# Side-chain replacements in a minibinder against a plant phosphoribohydrolase

The target was cytokinin riboside 5'-monophosphate phosphoribohydrolase from Mesangiospermae, possibly one domain of it.

Target sequence: MYSCSDFLNAEAGGYGTLEELLEAITWAQLGIHNKPVGLLNIDGYYNCLLSFIDKAVEEGFIDPAARNIIISAQTSHELLSKLEVCTWTT

Starting binder sequence: SLLQPAADEVFPLGLDAARLLVRLDDAGKDKAGRARVKSDLEALLRKVDATYEAQNRRFRSQGASPASIRIMRRMFEIERRAVLRLIKQAN

Predicted starting complex, target first:
């Protein structure tokens, strides 16, 4: 799920966005879903969070496959393009 | 898990939201364009809710555990919130 419609707006972000993103990764790790989740990362607002998640992948706490369901971009057009490509490959 | 088939059926709703977000950005300050996107977002919200109700009935008829039903509901809650946020942006 969780679906590409899980676009977390940077302006509405913060604590709730963090929880929702981590839940989606966890569900992918548990095999509950395998669909990409889109994250609109305006001005790189979520760069530190993404770096933390990437470190967790390198340390073996998160499977690369679970990390890869998070599709991010800084513009809505780029994000949609990435999500459409993931749909064709999943 | 019983959620796997539901995830496949919900995924196109993710692309629908992304497409509407792009249309909202393209509309910019065009009040008529924003109003049309808002209307389509409200329709998407109704589709998300209808899809949830259908999946809830399916899970229950298949004897899904309470934990599975809770996870499925949470997944729809997250999608629903994303659409509501876009509706707010379209105002």
């Amino acid at each position: 799920m969780y679906s590409c419609s899980d676009f977390l707006n940077a302006e509405a972000g913060g604590y709730g966005t963090l929880e929702e993103l981590l839940e989606a990764i966890t569900w992918a790790q548990l095999g509950i879903h395998n669909k990409p989740v889109g994250l609109l990362n305006i001005d790189g607002y979520y760069n530190c969070l993404l770096s933390f998640i990437d470190k967790a992948v390198e340390e073996g706490f998160i499977d690369p496959a679970a990390r890869n369901i998070i599709i991010s971009a800084q513009t809505s057009h780029e994000l949609l393009s990435k999500l459409e490509v993931c749909t064709w490959t999943t | 898990s019983l959620l796997q088939p539901a995830a496949d059926e919900v995924f196109p709703l993710g692309l629908d939201a992304a497409r509407l977000l792009v249309r909202l950005d393209d509309a910019g300050k065009d009040k008529a364009g924003r109003a049309r996107v808002k209307s389509d977002l409200e329709a998407l919200l109704r589709k998300v809710d209808a899809t949830y109700e259908a999946q809830n009935r399916r899970f229950r008829s298949q004897g899904a555990s309470p934990a599975s039903i809770r996870i499925m509901r949470r997944m729809f809650e997250i999608e629903r919130r994303a659409v509501l946020r876009l509706i707010k942006q379209a105002n």

All structures and changes in binding described here were predicted by computation, and none was measured.

Design 1. L13I, in the binder's first helix, performed about as well in silico as the starting design and was not kept. L13 had no stable contact, whereas isoleucine lay against target G38 and L79, with a backbone hydrogen bond to G38. The binder moved, gaining contacts with target T17 and Y46 but losing others with I32, H33 and K35, so gains and losses may have cancelled.

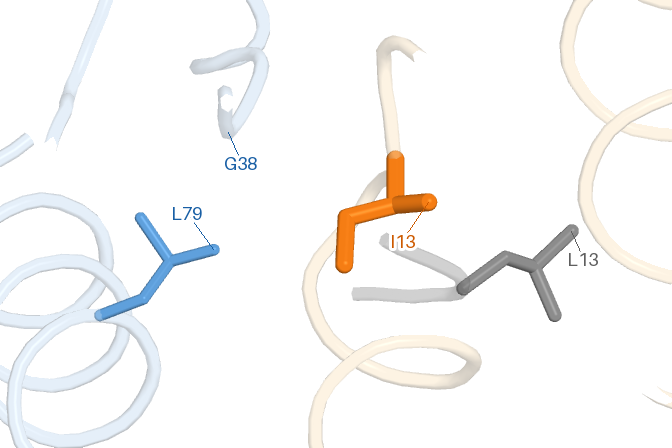
L13I near target G38 and L79, with the old binder overlaid on the new pose, the old side chain gray, the new one orange and target residues blue. Dashes in these pictures mark polar contacts in a single prediction; the description keeps to bonds found in a majority of the models.

Design 2. The calculation was indifferent to L15V, and the starting design stood. In the first helix, leucine had reached target L83, E84 and T87, while the shorter valine reached only L83. The binder shifted with the same trade of contacts as in design 1, which may have offset the smaller side chain.

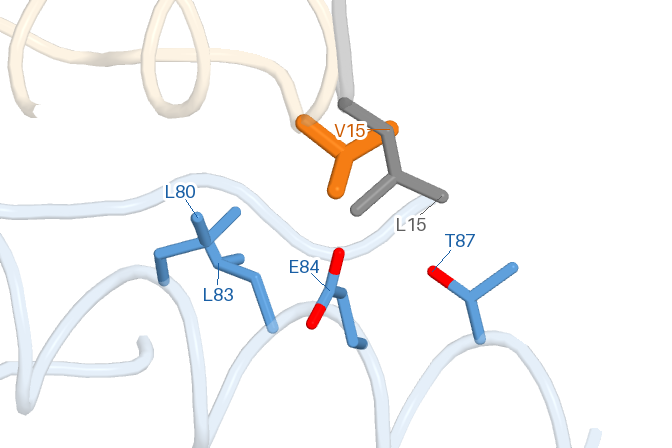
L15V with target L80, L83, E84 and T87.

Design 3. R19E outperformed the starting design in silico and became the best design so far. This first-helix arginine had rested on target L80 and formed a salt bridge with target E84. Glutamate kept the L80 contact but put a negative charge near E84, which would ordinarily be repulsive. The pose shifted, but the local contacts did not explain the gain.

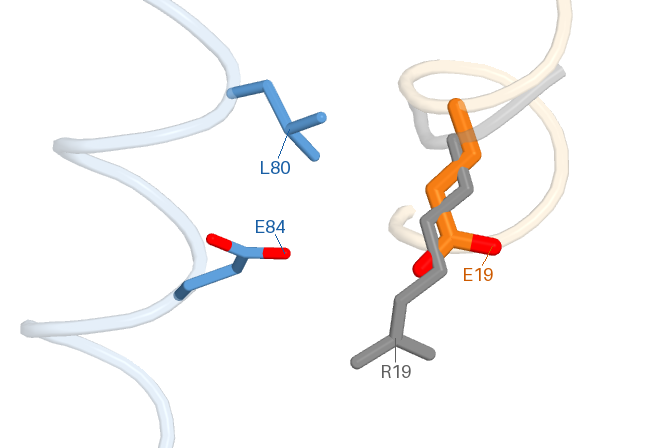
R19E beside target L80 and E84.

Design 4. D8L+M75W+E79T was strongly disfavored by the calculation and was dropped. D8, in the first helix, had only grazed target K35. In the third helix, M75 had nestled against target W27, I32 and H33, and E79 had no lasting contact. No reliable pose emerged for the variant. Tryptophan may have crowded the methionine's site, but the three replacements could not be judged separately.

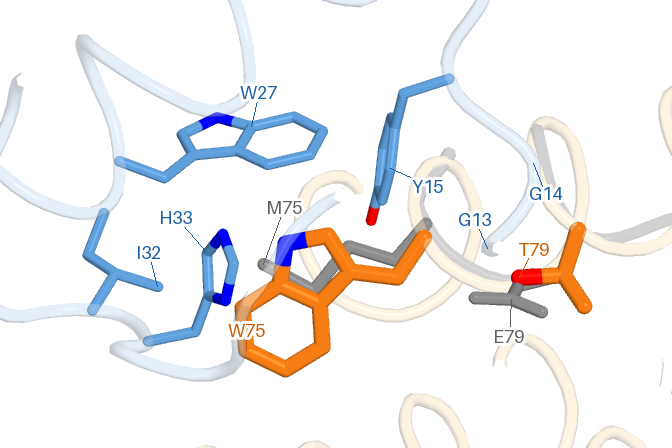
M75W and E79T, overlaid on the earlier pose, with target G13, G14, Y15, W27, I32 and H33.

Design 5. Q4S+D25F+Q89H underperformed badly in silico, leaving R19E as the only replacement retained. Binder Q4 and Q89 had merely brushed target N34 and A10, respectively, while D25, in the first helix, had hydrogen-bonded to target S76. The variant could not be placed with confidence. Phenylalanine cannot make that bond, a plausible cause that this combination did not isolate.

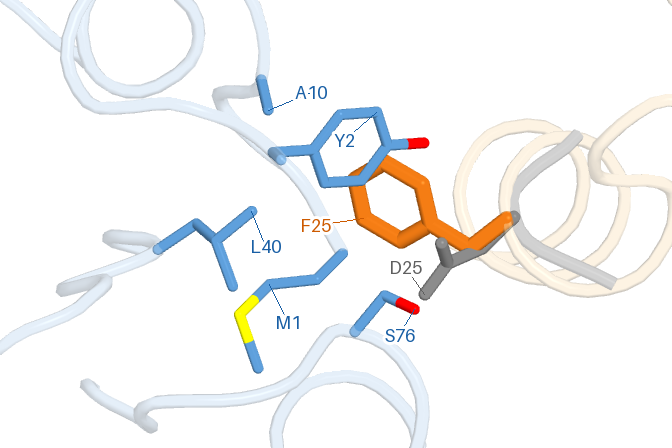
D25F, overlaid on the earlier pose, with target M1, Y2, A10, L40 and S76.

Design 6. G14V was neither favored nor disfavored by the calculation and was not adopted. The first-helix glycine had no steady partner, and valine only skimmed target L83. In the shifted pose, binder D8 formed a salt bridge with target K35 and binder F11 met target P36, without a net benefit.

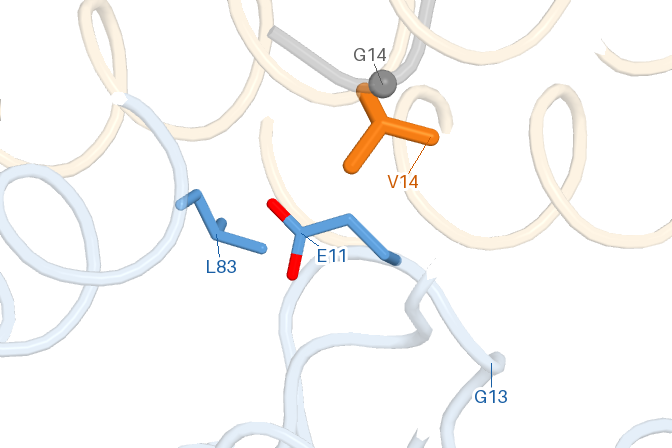
G14V near target E11, G13 and L83.

Design 7. The calculation heavily disfavored D26N, which was discarded. D26, in the first helix, had hydrogen-bonded to target H77, and with asparagine the binder had no dependable pose. Asparagine is nearly the same size, but it is neutral and swaps an accepting oxygen for a donating amide group. This single replacement suggested that the carboxylate itself mattered beside the histidine.

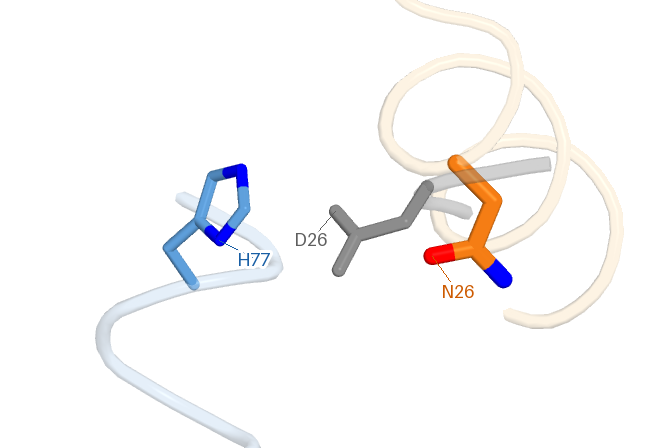
D26N beside target H77.

Design 8. Q4N ran level in silico with the best design so far, which stayed in place. Shortening this amide near the start of the first helix removed a faint contact with target N34, and the pose adjusted so that binder L21 met target L40. The glutamine apparently contributed little at this stage.

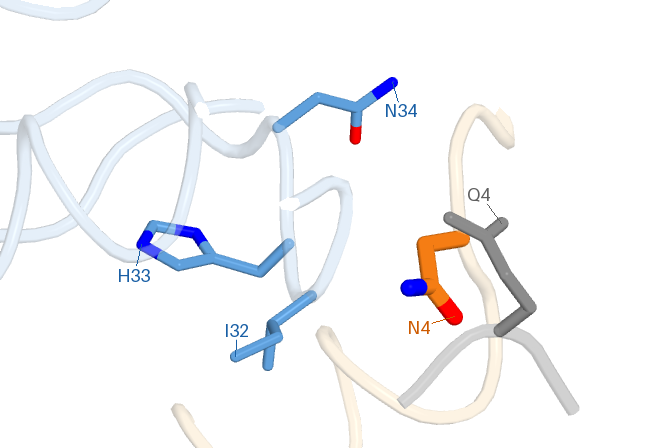
Q4N near target I32, H33 and N34.

Design 9. M75L made no appreciable difference to the calculation, so methionine stayed. It had touched target W27, I32 and H33 from the third helix, whereas the branched leucine touched only W27. The binder moved and gained the same contacts with target K35 and P36 as in design 6, perhaps in compensation.

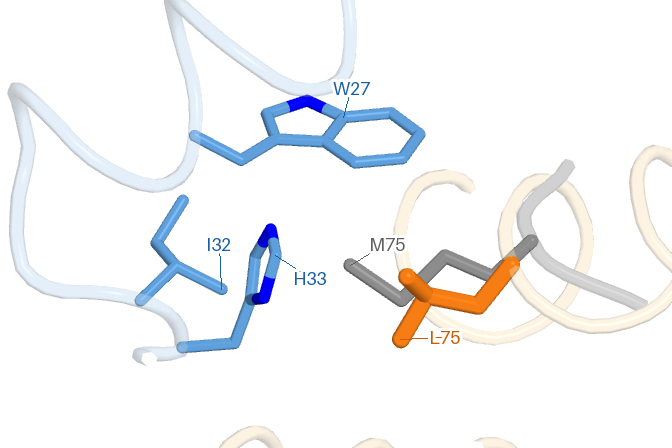
M75L with target W27, I32 and H33.

Design 10. L3I neither outperformed nor underperformed in silico and was set aside. Leucine, at the tip of the first helix, had made only glancing contact with target I32, and isoleucine held none in the altered pose. There was probably little to lose.

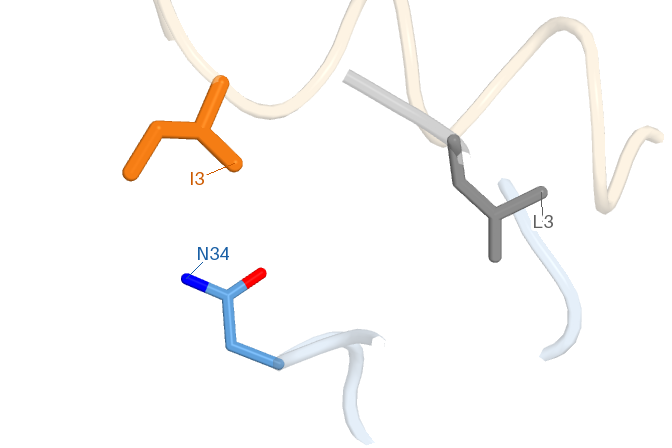
L3I near target N34, with the old binder overlaid on the new pose.

Design 11. A18L was favored by the calculation and joined R19E in the best design so far. The first-helix alanine had scarcely reached target L80 and L83, while leucine settled against target S76, L79 and L80. The longer nonpolar side chain probably filled space beside these target leucines and buried more hydrophobic surface. As the pose shifted, binder F11 gained target Y2 and binder M75 lost target H33.

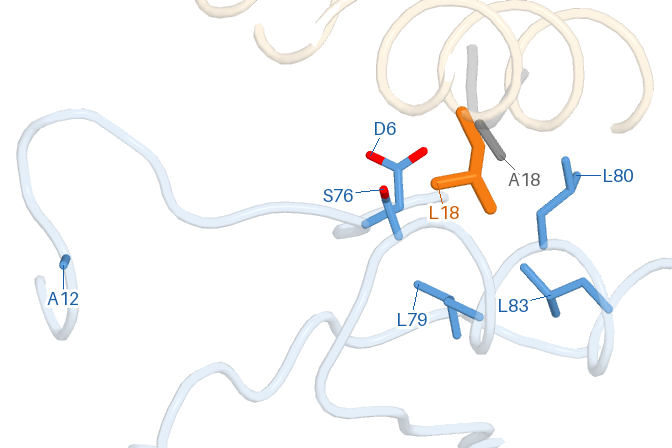
A18L with target D6, A12, S76, L79, L80 and L83.

Design 12. F11N+L21Y+D26M, all in the first helix, underperformed by a wide margin in silico and was rejected. F11 had lain against target M1, Y2 and T87, but asparagine only brushed Y2 and S3. Tyrosine at 21 kept target S76 and traded F7 for L40, while methionine at 26 lost the hydrogen bond to target H77. That loss echoed design 7, although removing the aromatic ring at 11 could also have been costly.

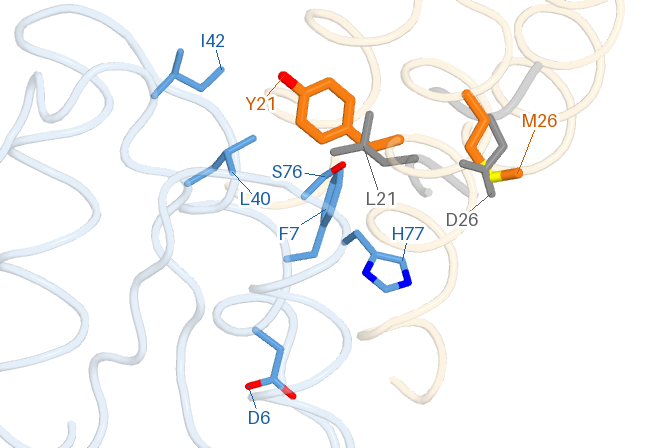
L21Y and D26M with target D6, F7, L40, I42, S76 and H77.

Design 13. L3V+I71W+I78R was disfavored by the calculation and went no further. Binder position 3 still touched target I32, and position 71, in the third helix, still touched target W27. Farther along that helix, arginine at 78 kept target E20 and added a salt bridge to E23, but gave up isoleucine's contact with W27. Nonpolar cover of that ring may have been worth more than the charge pair, though no replacement was tested alone.

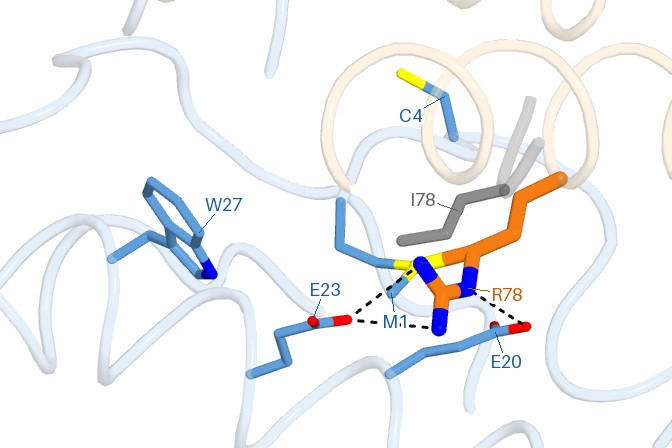
I78R with target M1, C4, E20, E23 and W27.

Design 14. G14S tied in silico with the best design so far and was not retained here. Glycine had just grazed target C4, and serine found no consistent partner, while binder L21 lost target F7. As with valine, position 14 seemed to tolerate a small side chain without profiting from it.

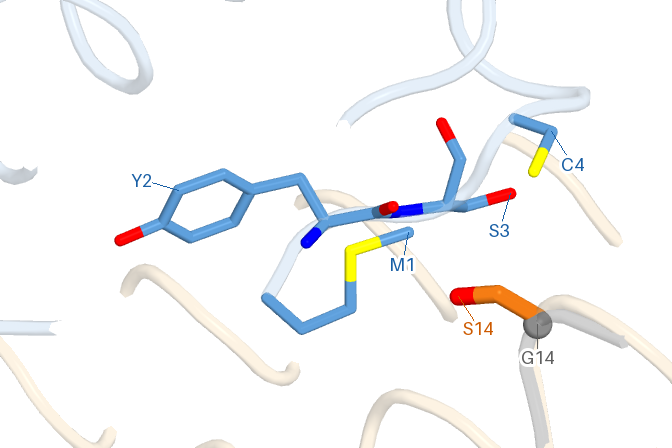
G14S near target M1, Y2, S3 and C4.

Design 15. The calculation showed no preference for or against L3R, and leucine remained. Arginine gave up the leucine's contact with target I32. In the shifted pose, binder L15 gained target L80 and E84 and binder L18 gained target F7, while binder F11 left target M1 and Y2. The interface appeared to rearrange without improving.

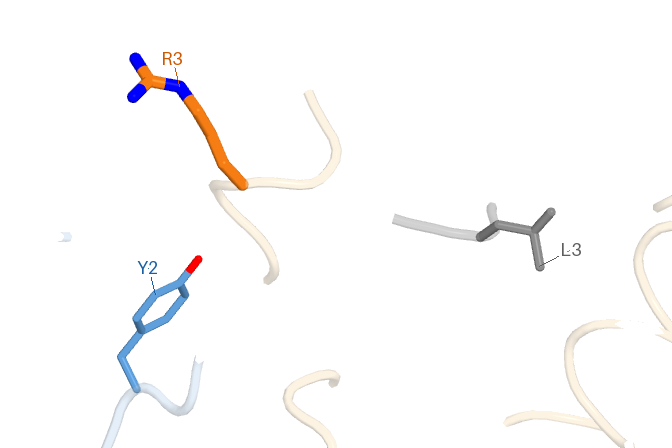
L3R near target Y2, with the old binder overlaid on the new pose.

Design 16. R85Y left performance in silico essentially unchanged and was passed over. In the best design so far, this third-helix arginine only skimmed target F7. Tyrosine rested on target S5 instead, and binder L21 lost target F7, apparently an even exchange.

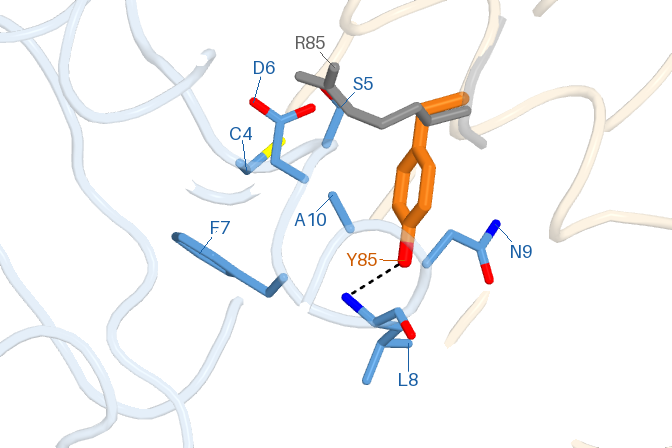
R85Y beside target residues C4 through A10.

Design 17. Q4Y+L18W+I78Y underperformed in silico and was not carried forward. Tyrosine at 4 turned light touches into firmer contact with target H33 and N34, including a hydrogen bond to N34. Tyrosine at 78 kept target E20 and W27 and added a hydrogen bond to E23. Tryptophan at 18 kept target L79 but exchanged S76 and L80 for G38, L40 and L83, and binder F11 lost target Y2. The larger rings may have pushed the binder out of a better fit, but none could be blamed individually.

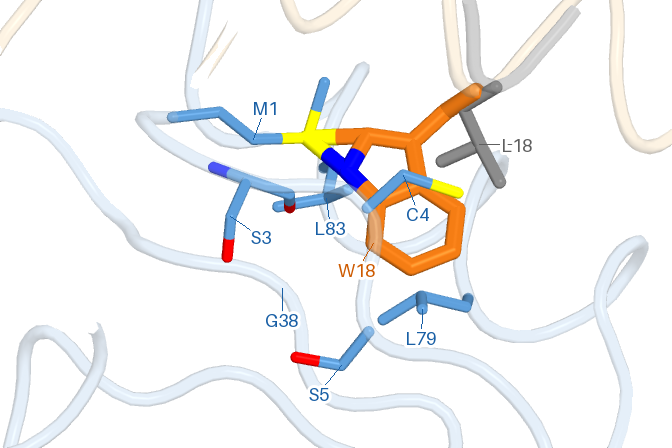
L18W with target M1, S3, C4, S5, G38, L79 and L83.

Design 18. With F11Y+G14S+K29R, the binder outperformed the best design so far in silico, and all three replacements were kept. Tyrosine at 11 held on to target M1 and Y2 and reached K35 in place of T87. Serine at 14 grazed target S3 rather than C4, and loop position 29 had no steady contact before or after. Elsewhere, binder A7 met target H33 and binder R85 formed a salt bridge with target E20. G14S alone had been neutral, so F11Y was a plausible contributor, but its effect was not isolated.

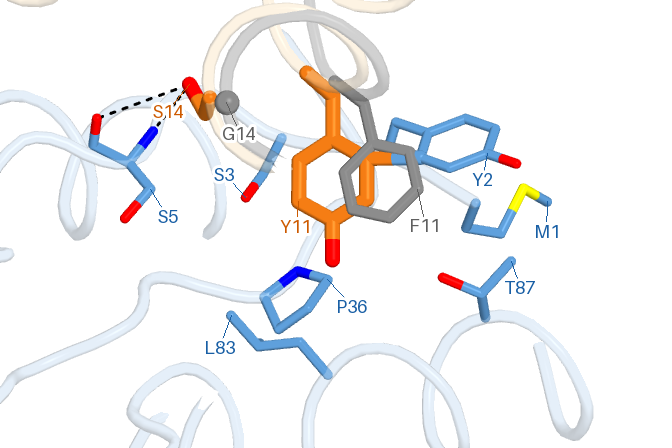
F11Y and G14S with target M1, Y2, S3, S5, P36, L83 and T87.

Design 19. Y11A was sharply disfavored by the calculation, and tyrosine stayed. Alanine lost the ring's contacts with target M1, Y2 and K35. The binder also shifted, breaking the hydrogen bond from its Q4 to target N34 and the salt bridge from its D8 to target K35. A large side chain here probably steadied this end of the first helix, although the result did not show that tyrosine was better than phenylalanine.

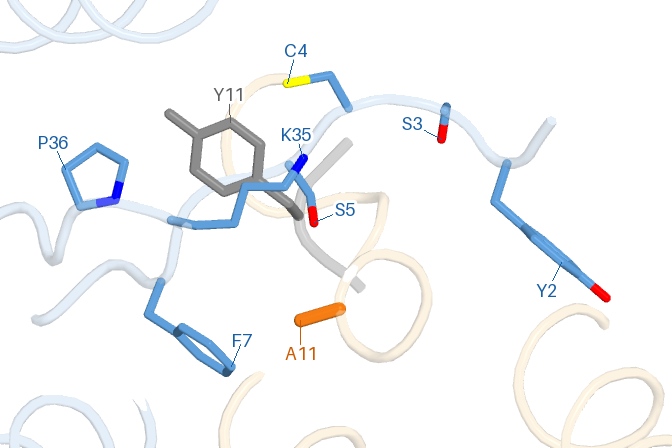
Y11A with target Y2, S3, C4, S5, F7, K35 and P36.

The best design overall was design 18, carrying F11Y+G14S+A18L+R19E+K29R. It far outperformed the starting design in silico, and its interface was predicted with confidence.

Final binder sequence: SLLQPAADEVYPLSLDALELLVRLDDAGRDKAGRARVKSDLEALLRKVDATYEAQNRRFRSQGASPASIRIMRRMFEIERRAVLRLIKQAN

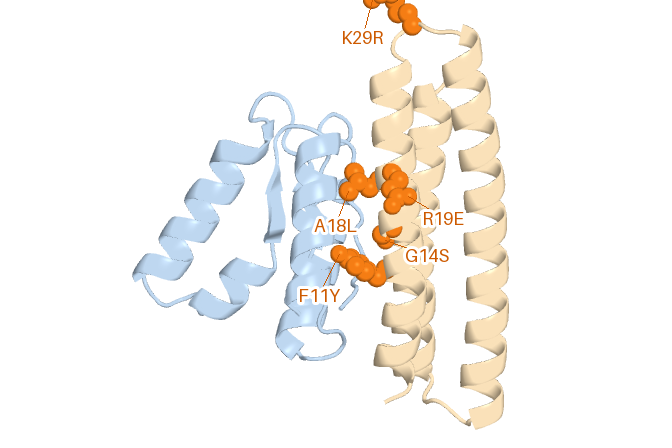
The final complex, with the target pale blue, the binder pale orange and side chains that differ from the start as orange spheres.

On the binder's first helix, the predictions favored an aromatic ring at 11 against target M1, Y2 and K35, leucine at 18 against target S76, L79 and L80, and aspartate at 26 bonded to target H77. They also preferred glutamate to arginine at 19, for no evident reason. Binder L15, L21 and V22 supplied further nonpolar contact, and D25 bonded to target S76. On the third helix, the modelled interface used nonpolar I71, M75 and I78 around target W27, with arginines at 74, 81 and 85 facing the target's E19, E20 and E23.

The clearest things to avoid were alanine at 11 and asparagine at 26. Bulkier residues at 18, 25, 71, 75 and 78 were disfavored only in combinations, so they warranted caution, while single replacements at 3, 4, 14 and 85 changed predicted binding little.